# Design review: a minibinder for a bacterial plasmid stabilization protein

The starting design is an 84-residue minibinder that pairs a short strand with a strand of its target, a bacterial plasmid stabilization protein, and rests two helices against the neighbouring helical surface.

Target sequence: MKIVFLESSAPDVAWFRFYYQSVFPDGARRAGLQFKALQTTLAANPYAGHPSDTGRDVRELFIPRTPFTLIYRVTPQQIEVLRLWDTRRGDTF

Starting design: EEFEFDFEDLDLDDDDGNDDFYKWIVKALYRMAKDKPNADEFRREFREFMRMLREARKGGKGGRKKLRELMRKLFELYRKIMSQ

Modelled complex:
């Protein structure tokens, strides 16, 4: 199943890349591997995350060894990432 | 299409040539910030970024470094605007 970032997550993704390019570059390799593994996990098991309080059919999946949680929903067509949430900062703006 | 970006195309290893990623990010930031009262500088830099993106697609040398610098500036302006 295809996974896409929706526009609502774009500021989060911008922060995510900035974080590993400028704030914690030593973690970038591990974070990249976690993201590749996450793609495989979600494509095979879209419901791997737990239900979220933020909406019906919204799920949350923590990205191990990062401060980030993927907030997404499952549709008949695709998995849609609504937010990429930095748990230490809360809202990335 | 412009509202979505493929998860598999996100690359943390250094993505010097992913113009579609930069375009997607910057357009989303623009739609969220353009109507805020303190957004004049942001709107100007957005227009410059889009102009330079078109020039970089024509194969201009050094344009990608400037695009990265402008994207960083746009993101910082966005953060200021949205924190107000």

Binder F5 makes a backbone hydrogen bond with target F5, while binder F7 sits among target I3, F5, F35, L38, L70 and V81. The binder's loop residues L10 and L12 cover target F16, and its first and third helices flank target P11 and A14.

All structures and changes in binding described here are computed, not measured. Edits always refer to the binder, and each variant is built from the best design so far, the incumbent.

## 1. F5E, L12Y, A28V, R72K

Together, these edits weaken predicted binding. The binder adopts a different pose, in which positions 5, 12 and 72 lose steady contact and position 28 moves from target E7 to W15. Replacing a packed strand phenylalanine with a charge is a plausible cause.

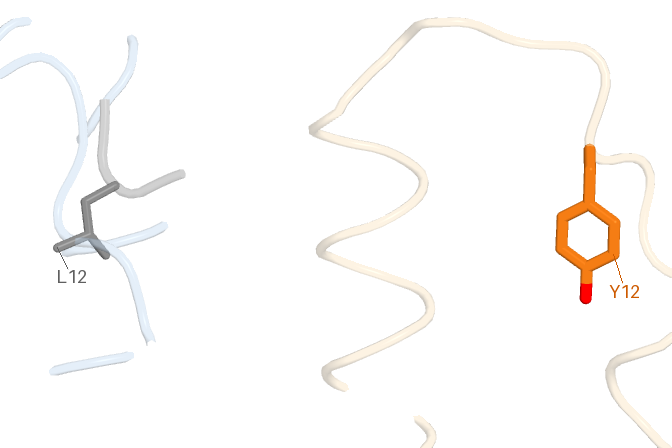
L12Y, with the old binder laid onto the new pose, the old side chain gray and the new orange; target residues, blue in close-ups, are too distant to appear. Here and below, any dashes link polar atoms that lie close in one sampled model; some don't hold up in repeat predictions, and the text doesn't count them.

## 2. L10F, F21L, K73R, F75L

This variant is predicted to bind about as well as the incumbent, which stays. Binder F10 keeps target F16 and F35 but loses F5, V13 and R17. Binder L21 also loses target V13, while binder L75 adds target P11. Gains and losses may offset each other.

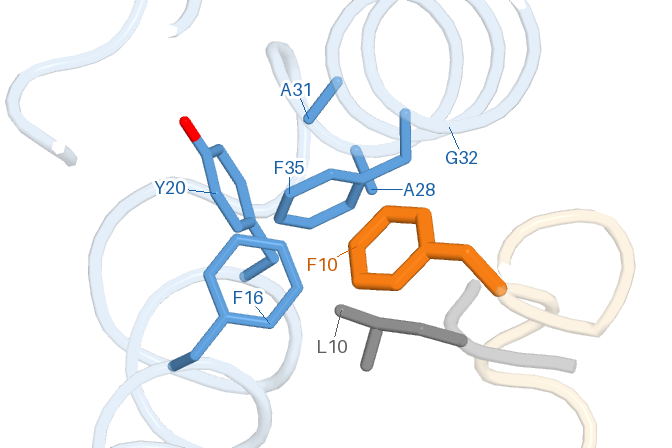
L10F near target F16, Y20 and F35, with the old binder laid onto the new pose.

## 3. I25L, L29F

With I25L and L29F, modelled association is less favorable than the incumbent's. Binder L25 keeps target A10 but loses V13 and A14, and the larger ring at 29 still reaches only target P11. The added bulk may disturb how the helix sits.

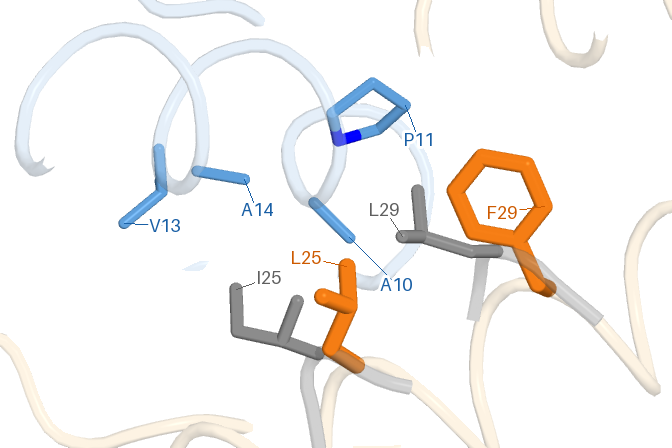
I25L and L29F beside target A10, P11, V13 and A14.

## 4. E4Q, Y22E, R31H, R79E

These edits are expected to impair binding. Binder E22 gains a salt bridge to target R17, but position 4 loses its hydrogen bond to target Q78 and position 31 its salt bridge to target E7. Those losses may outweigh both the new bridge and the relief of like-charge pairs at 4 and 79.

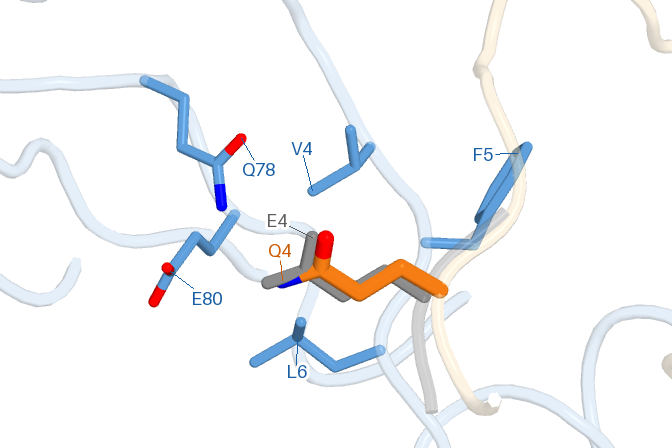
E4Q beside target V4, L6, Q78 and E80.

## 5. F7L, L10F, W24F, I25L

The predicted interface for this variant is far worse than the incumbent's. No reliable pose emerges, so its contacts are unknown. Shrinking binder F7 and W24 together may remove too much nonpolar packing around target F5.

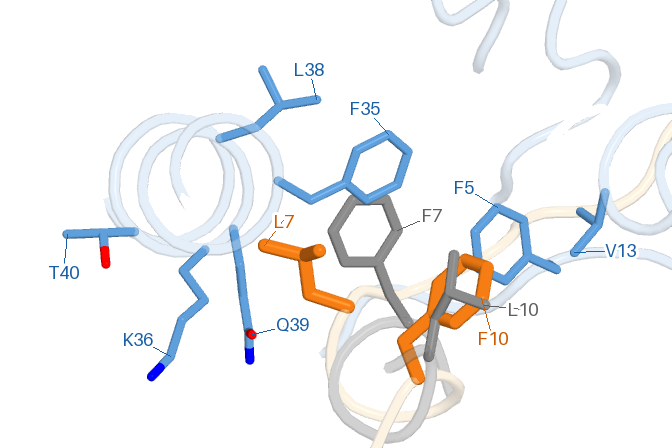
F7L and L10F laid onto the earlier pose, near target F5, F35, L38 and Q39.

## 6. F3K, F21D

Calculations indicate that F3K with F21D strongly disfavors complex formation. Binder K3 keeps the contacts with target E7, while binder D21 trades packing on target V13 and R17 for a salt bridge to the latter. The pose shifts, and binder E4 loses target Q78. The charge pair may be a poor substitute for nonpolar cover.

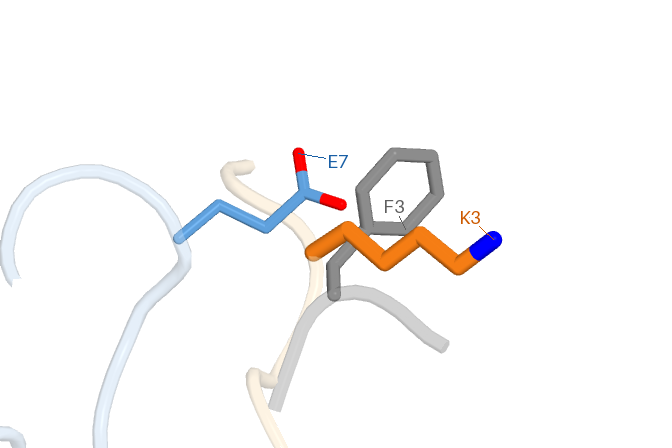
F3K beside target E7.

## 7. F3Q, M82L

F3Q and M82L greatly weaken predicted binding. Position 3 loses its backbone hydrogen bond and packing with target E7, and binder E8 loses its bond to target Q39. Binder L82 settles against target F93, apparently too little to compensate for looser contacts around the strand.

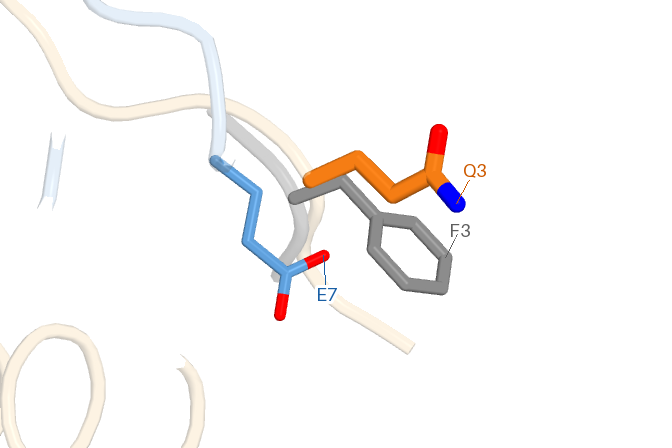
F3Q near target E7.

## 8. F3L, I25L

The F3L, I25L variant is the stronger predicted binder and becomes the incumbent. Binder L3 keeps the backbone pairing with target E7 and adds another hydrogen bond to it, while binder E2 gains packing on target L6 and E7. Binder L25 loses target V13, so the gain may lie near position 3, though neither edit is tested alone.

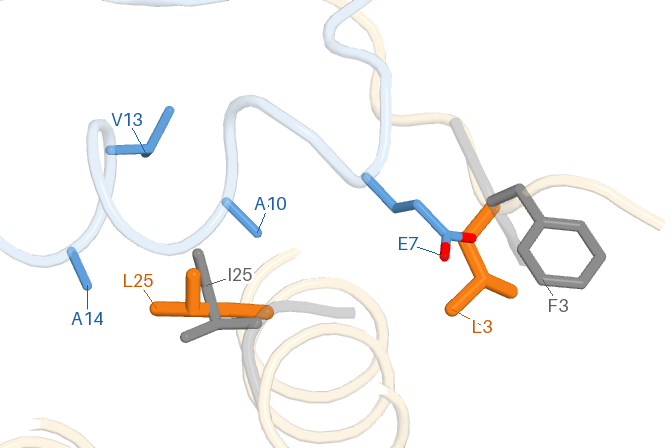
I25L and F3L with target E7, A10, V13 and A14.

## 9. F7L, R79M

With F7L and R79M, modelled association is on par with the incumbent, and neither is kept. Binder L7 loses its backbone bond to target I3 and retains only target F35 and Q39. Position 79 extends from target W15 to F18 and F93, where methionine's fit against aromatic rings may compensate.

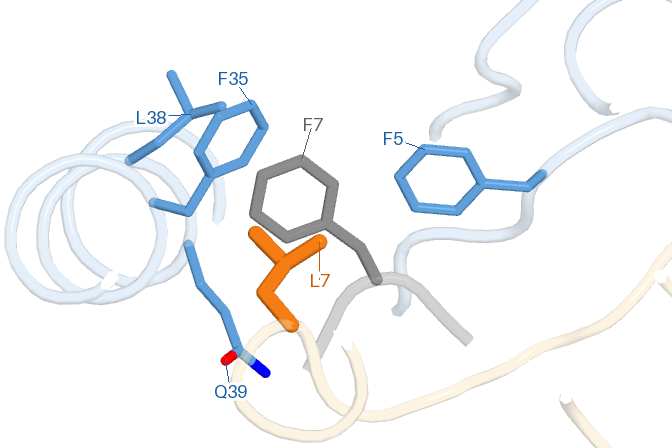
F7L near target F5, F35, L38 and Q39, with the old binder laid onto the new pose.

## 10. Y22N, W24F

Y22N with W24F is expected to impair binding. Binder N22 preserves the hydrogen bond to target R17, and the smaller ring at 24 exchanges target V13 for L6 and E7. These contacts do not clearly explain the decline.

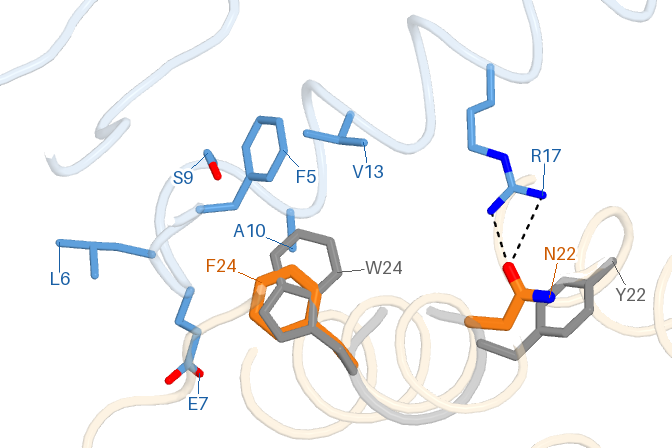
W24F and Y22N with target F5, L6, E7, A10, V13 and R17.

## 11. E8A, M82F

The computed interface with E8A and M82F is far worse than the incumbent's. Before and after, position 8 only grazes target Q39 and position 82 has no lasting contact, so neither explains the drop. The effect may be indirect: binder D6 loses its salt bridge to target K2, and binder F7 loses target L38.

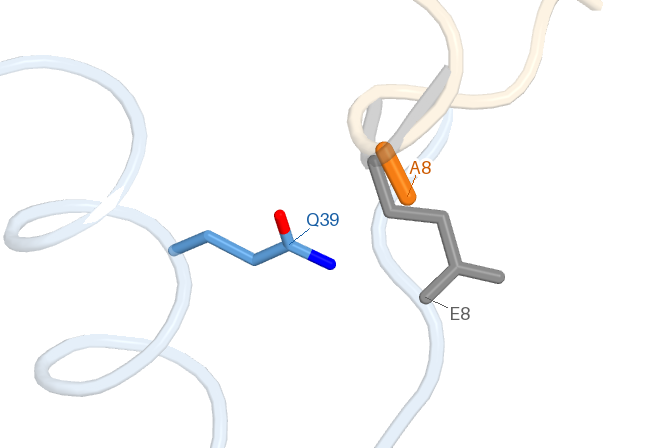
E8A near target Q39.

## 12. E4D, F21W

Calculations indicate that E4D with F21W strongly disfavors the complex, leaving its arrangement uncertain. In the incumbent, binder E4 bonds to target Q78 and binder F21 lies against target V13 and R17. Aspartate may be too short for the first role, or tryptophan too bulky for the second.

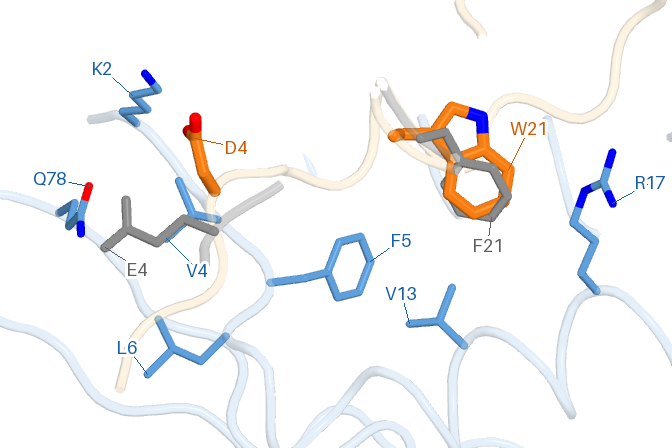
E4D and F21W laid onto the earlier pose, near target V4, V13, R17 and Q78.

## 13. D6Y, W24Y

D6Y and W24Y sharply weaken predicted binding, and the binder cannot be placed with confidence. Tyrosine at 6 removes the charge that pairs with target K2. At 24 it brings a hydroxyl toward nonpolar target F5, A10 and V13. Either change could be costly.

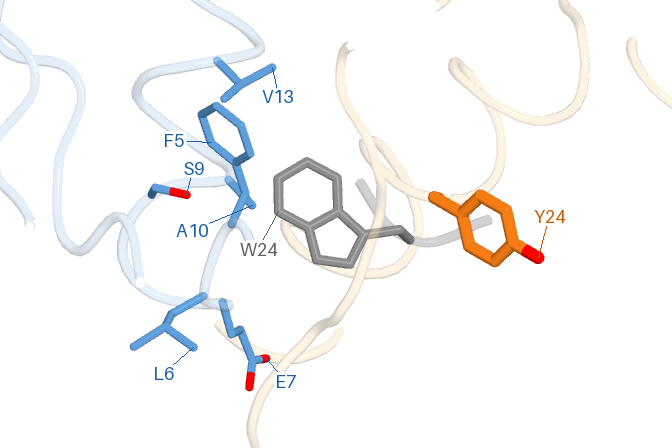
W24Y near target F5, A10 and V13.

## 14. F7L, R64E

The F7L, R64E variant is a much weaker predicted binder. Binder L7 keeps target F5, F35 and Q39 but loses I3, L38, L70 and V81, while position 64 remains off the interface. Leucine probably underfills the pocket, here without the new packing at 79 seen in variant 9.

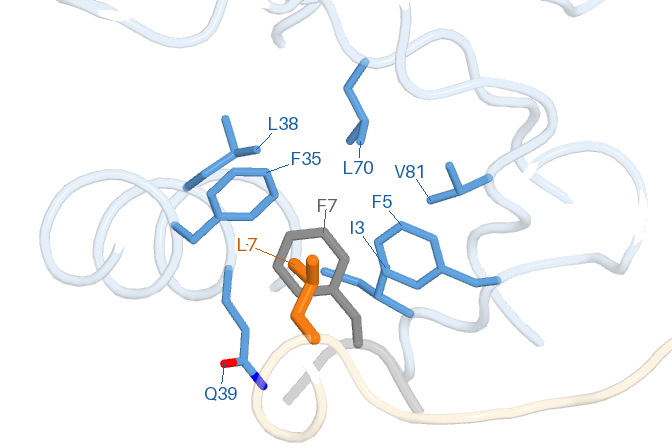
F7L among target I3, F5, F35, L38, Q39, L70 and V81.

## 15. F21L, W24F, F75L, Y78F

Modelled association with these edits is favored over the incumbent, and all four carry forward. Binder L75 adds target F18 and F93, and binder F78 adds target A10 and A14. Positions 21 and 24 release target V13, which binder L25 picks up. The first three edits each appear in earlier variants that bring no gain, suggesting that Y78F or the combined repacking matters.

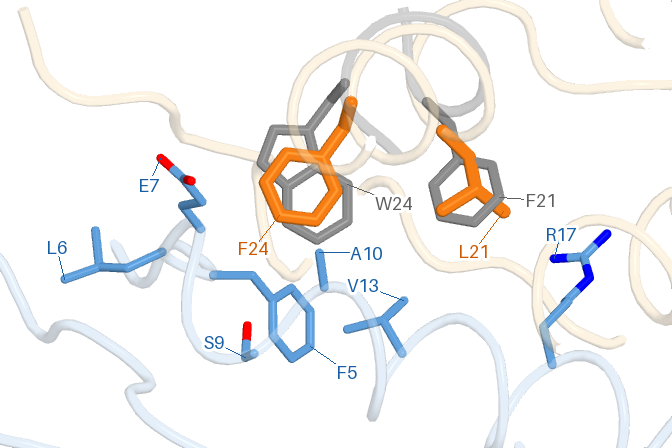
W24F and F21L with target F5, L6, E7, A10, V13 and R17.

## 16. F24V, A28N

F24V with A28N is expected to impair binding severely, and no dependable pose results. Valine probably cannot span target F5, L6, E7 and A10 as the ring does, and asparagine may crowd the space beside target E7 and A10.

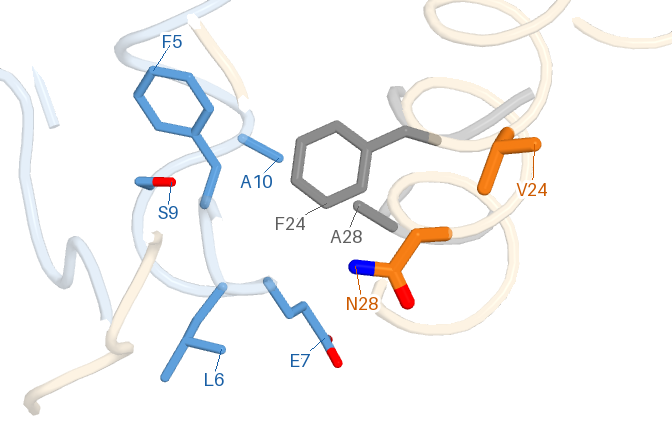
F24V and A28N laid onto the earlier pose, near target F5, L6, E7 and A10.

## 17. E8Q, F24M, R72L, M82V

This variant's predicted interface is far worse, with too uncertain a pose to assign contacts. The edits remove the ring at 24 and alter the binder's partners for target Q39, F18 and F93. Loss of the ring is a suspect, but it is not isolated.

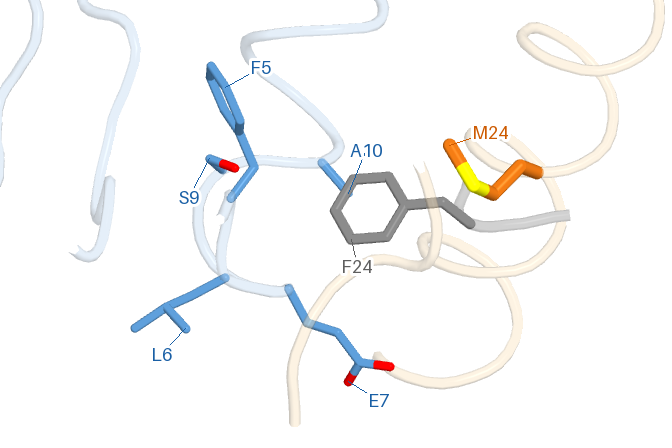
F24M near target F5, L6, E7 and A10.

## 18. E8N, L12T, F24M, M71Q

Calculations indicate that these edits strongly disfavor complex formation, again without a trustworthy pose. Besides losing the ring at 24, the binder becomes more polar at 12, which covers target F16 and Y20 in the incumbent, and at 71, which covers target A14 and F18. Nonpolar packing plausibly suffers at each site.

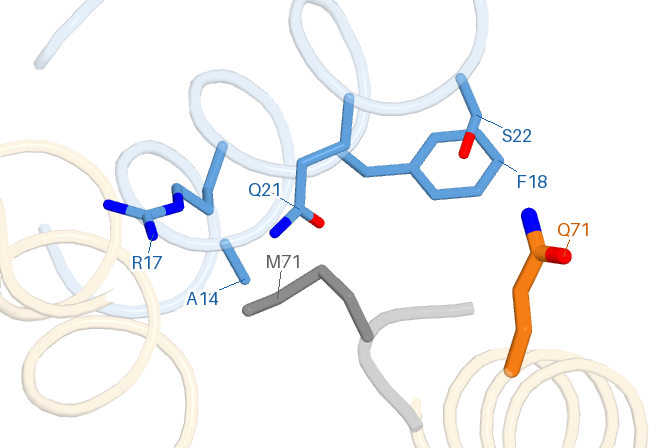
M71Q laid onto the earlier pose, near target A14, R17 and F18.

## 19. Y22N, V26A

Y22N and V26A strengthen predicted binding, and both are kept. Binder N22 hydrogen bonds to target R17, where the incumbent's tyrosine makes no steady contact, and binder F7 regains target L38 and V81. Position 26 stays off the interface. Since Y22N also appears in the losing variant 10, the benefit may depend on the repacked helices or on an indirect effect of V26A.

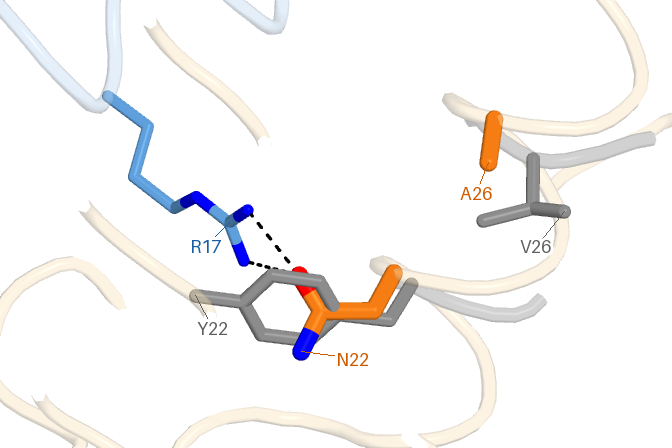
Y22N and V26A with target R17.

## The best design and what this target wants

Variant 19 is the best overall and is predicted to bind far better than the start. It carries F3L, F21L, Y22N, W24F, I25L, V26A, F75L and Y78F.

Final design: EELEFDFEDLDLDDDDGNDDLNKFLAKALYRMAKDKPNADEFRREFREFMRMLREARKGGKGGRKKLRELMRKLLELFRKIMSQ

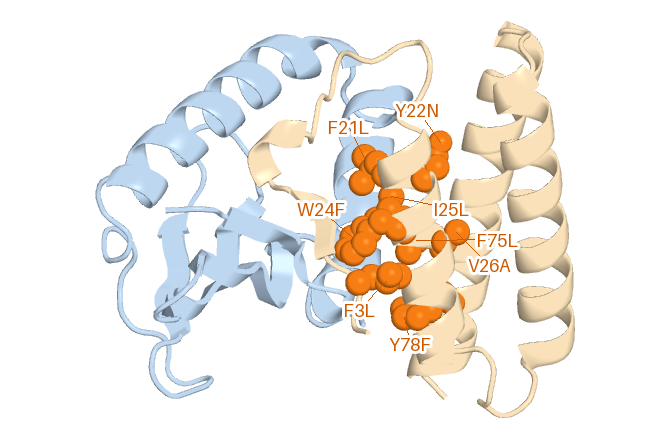
The final complex, with the target pale blue, the binder pale orange and side chains that differ from the start as orange spheres.

The predictions favor a binder whose strand stays paired with the target's, with F5 against target F5 and F7 filling the pocket around target F35, L38 and V81. Alongside, they favor leucine at binder position 3 by target E7, and retaining binder E4, D6 and R31 as partners for target Q78, K2 and E7.

Over the target's helical surface, they favor mostly nonpolar side chains: leucines at binder positions 10, 12, 21, 25 and 75, and phenylalanines at 24 and 78. Asparagine at 22 offers a polar partner for target R17.

They argue against charges at binder positions 5 and 21, glutamine at 3, polar groups at 12, a smaller side chain at 7 and loss of the aromatic ring at 24. Every variant combines edits, so these preferences are inferences. I25L, W24F and Y22N each occur in both predicted gains and predicted losses, and are best judged together with the edits that accompany them.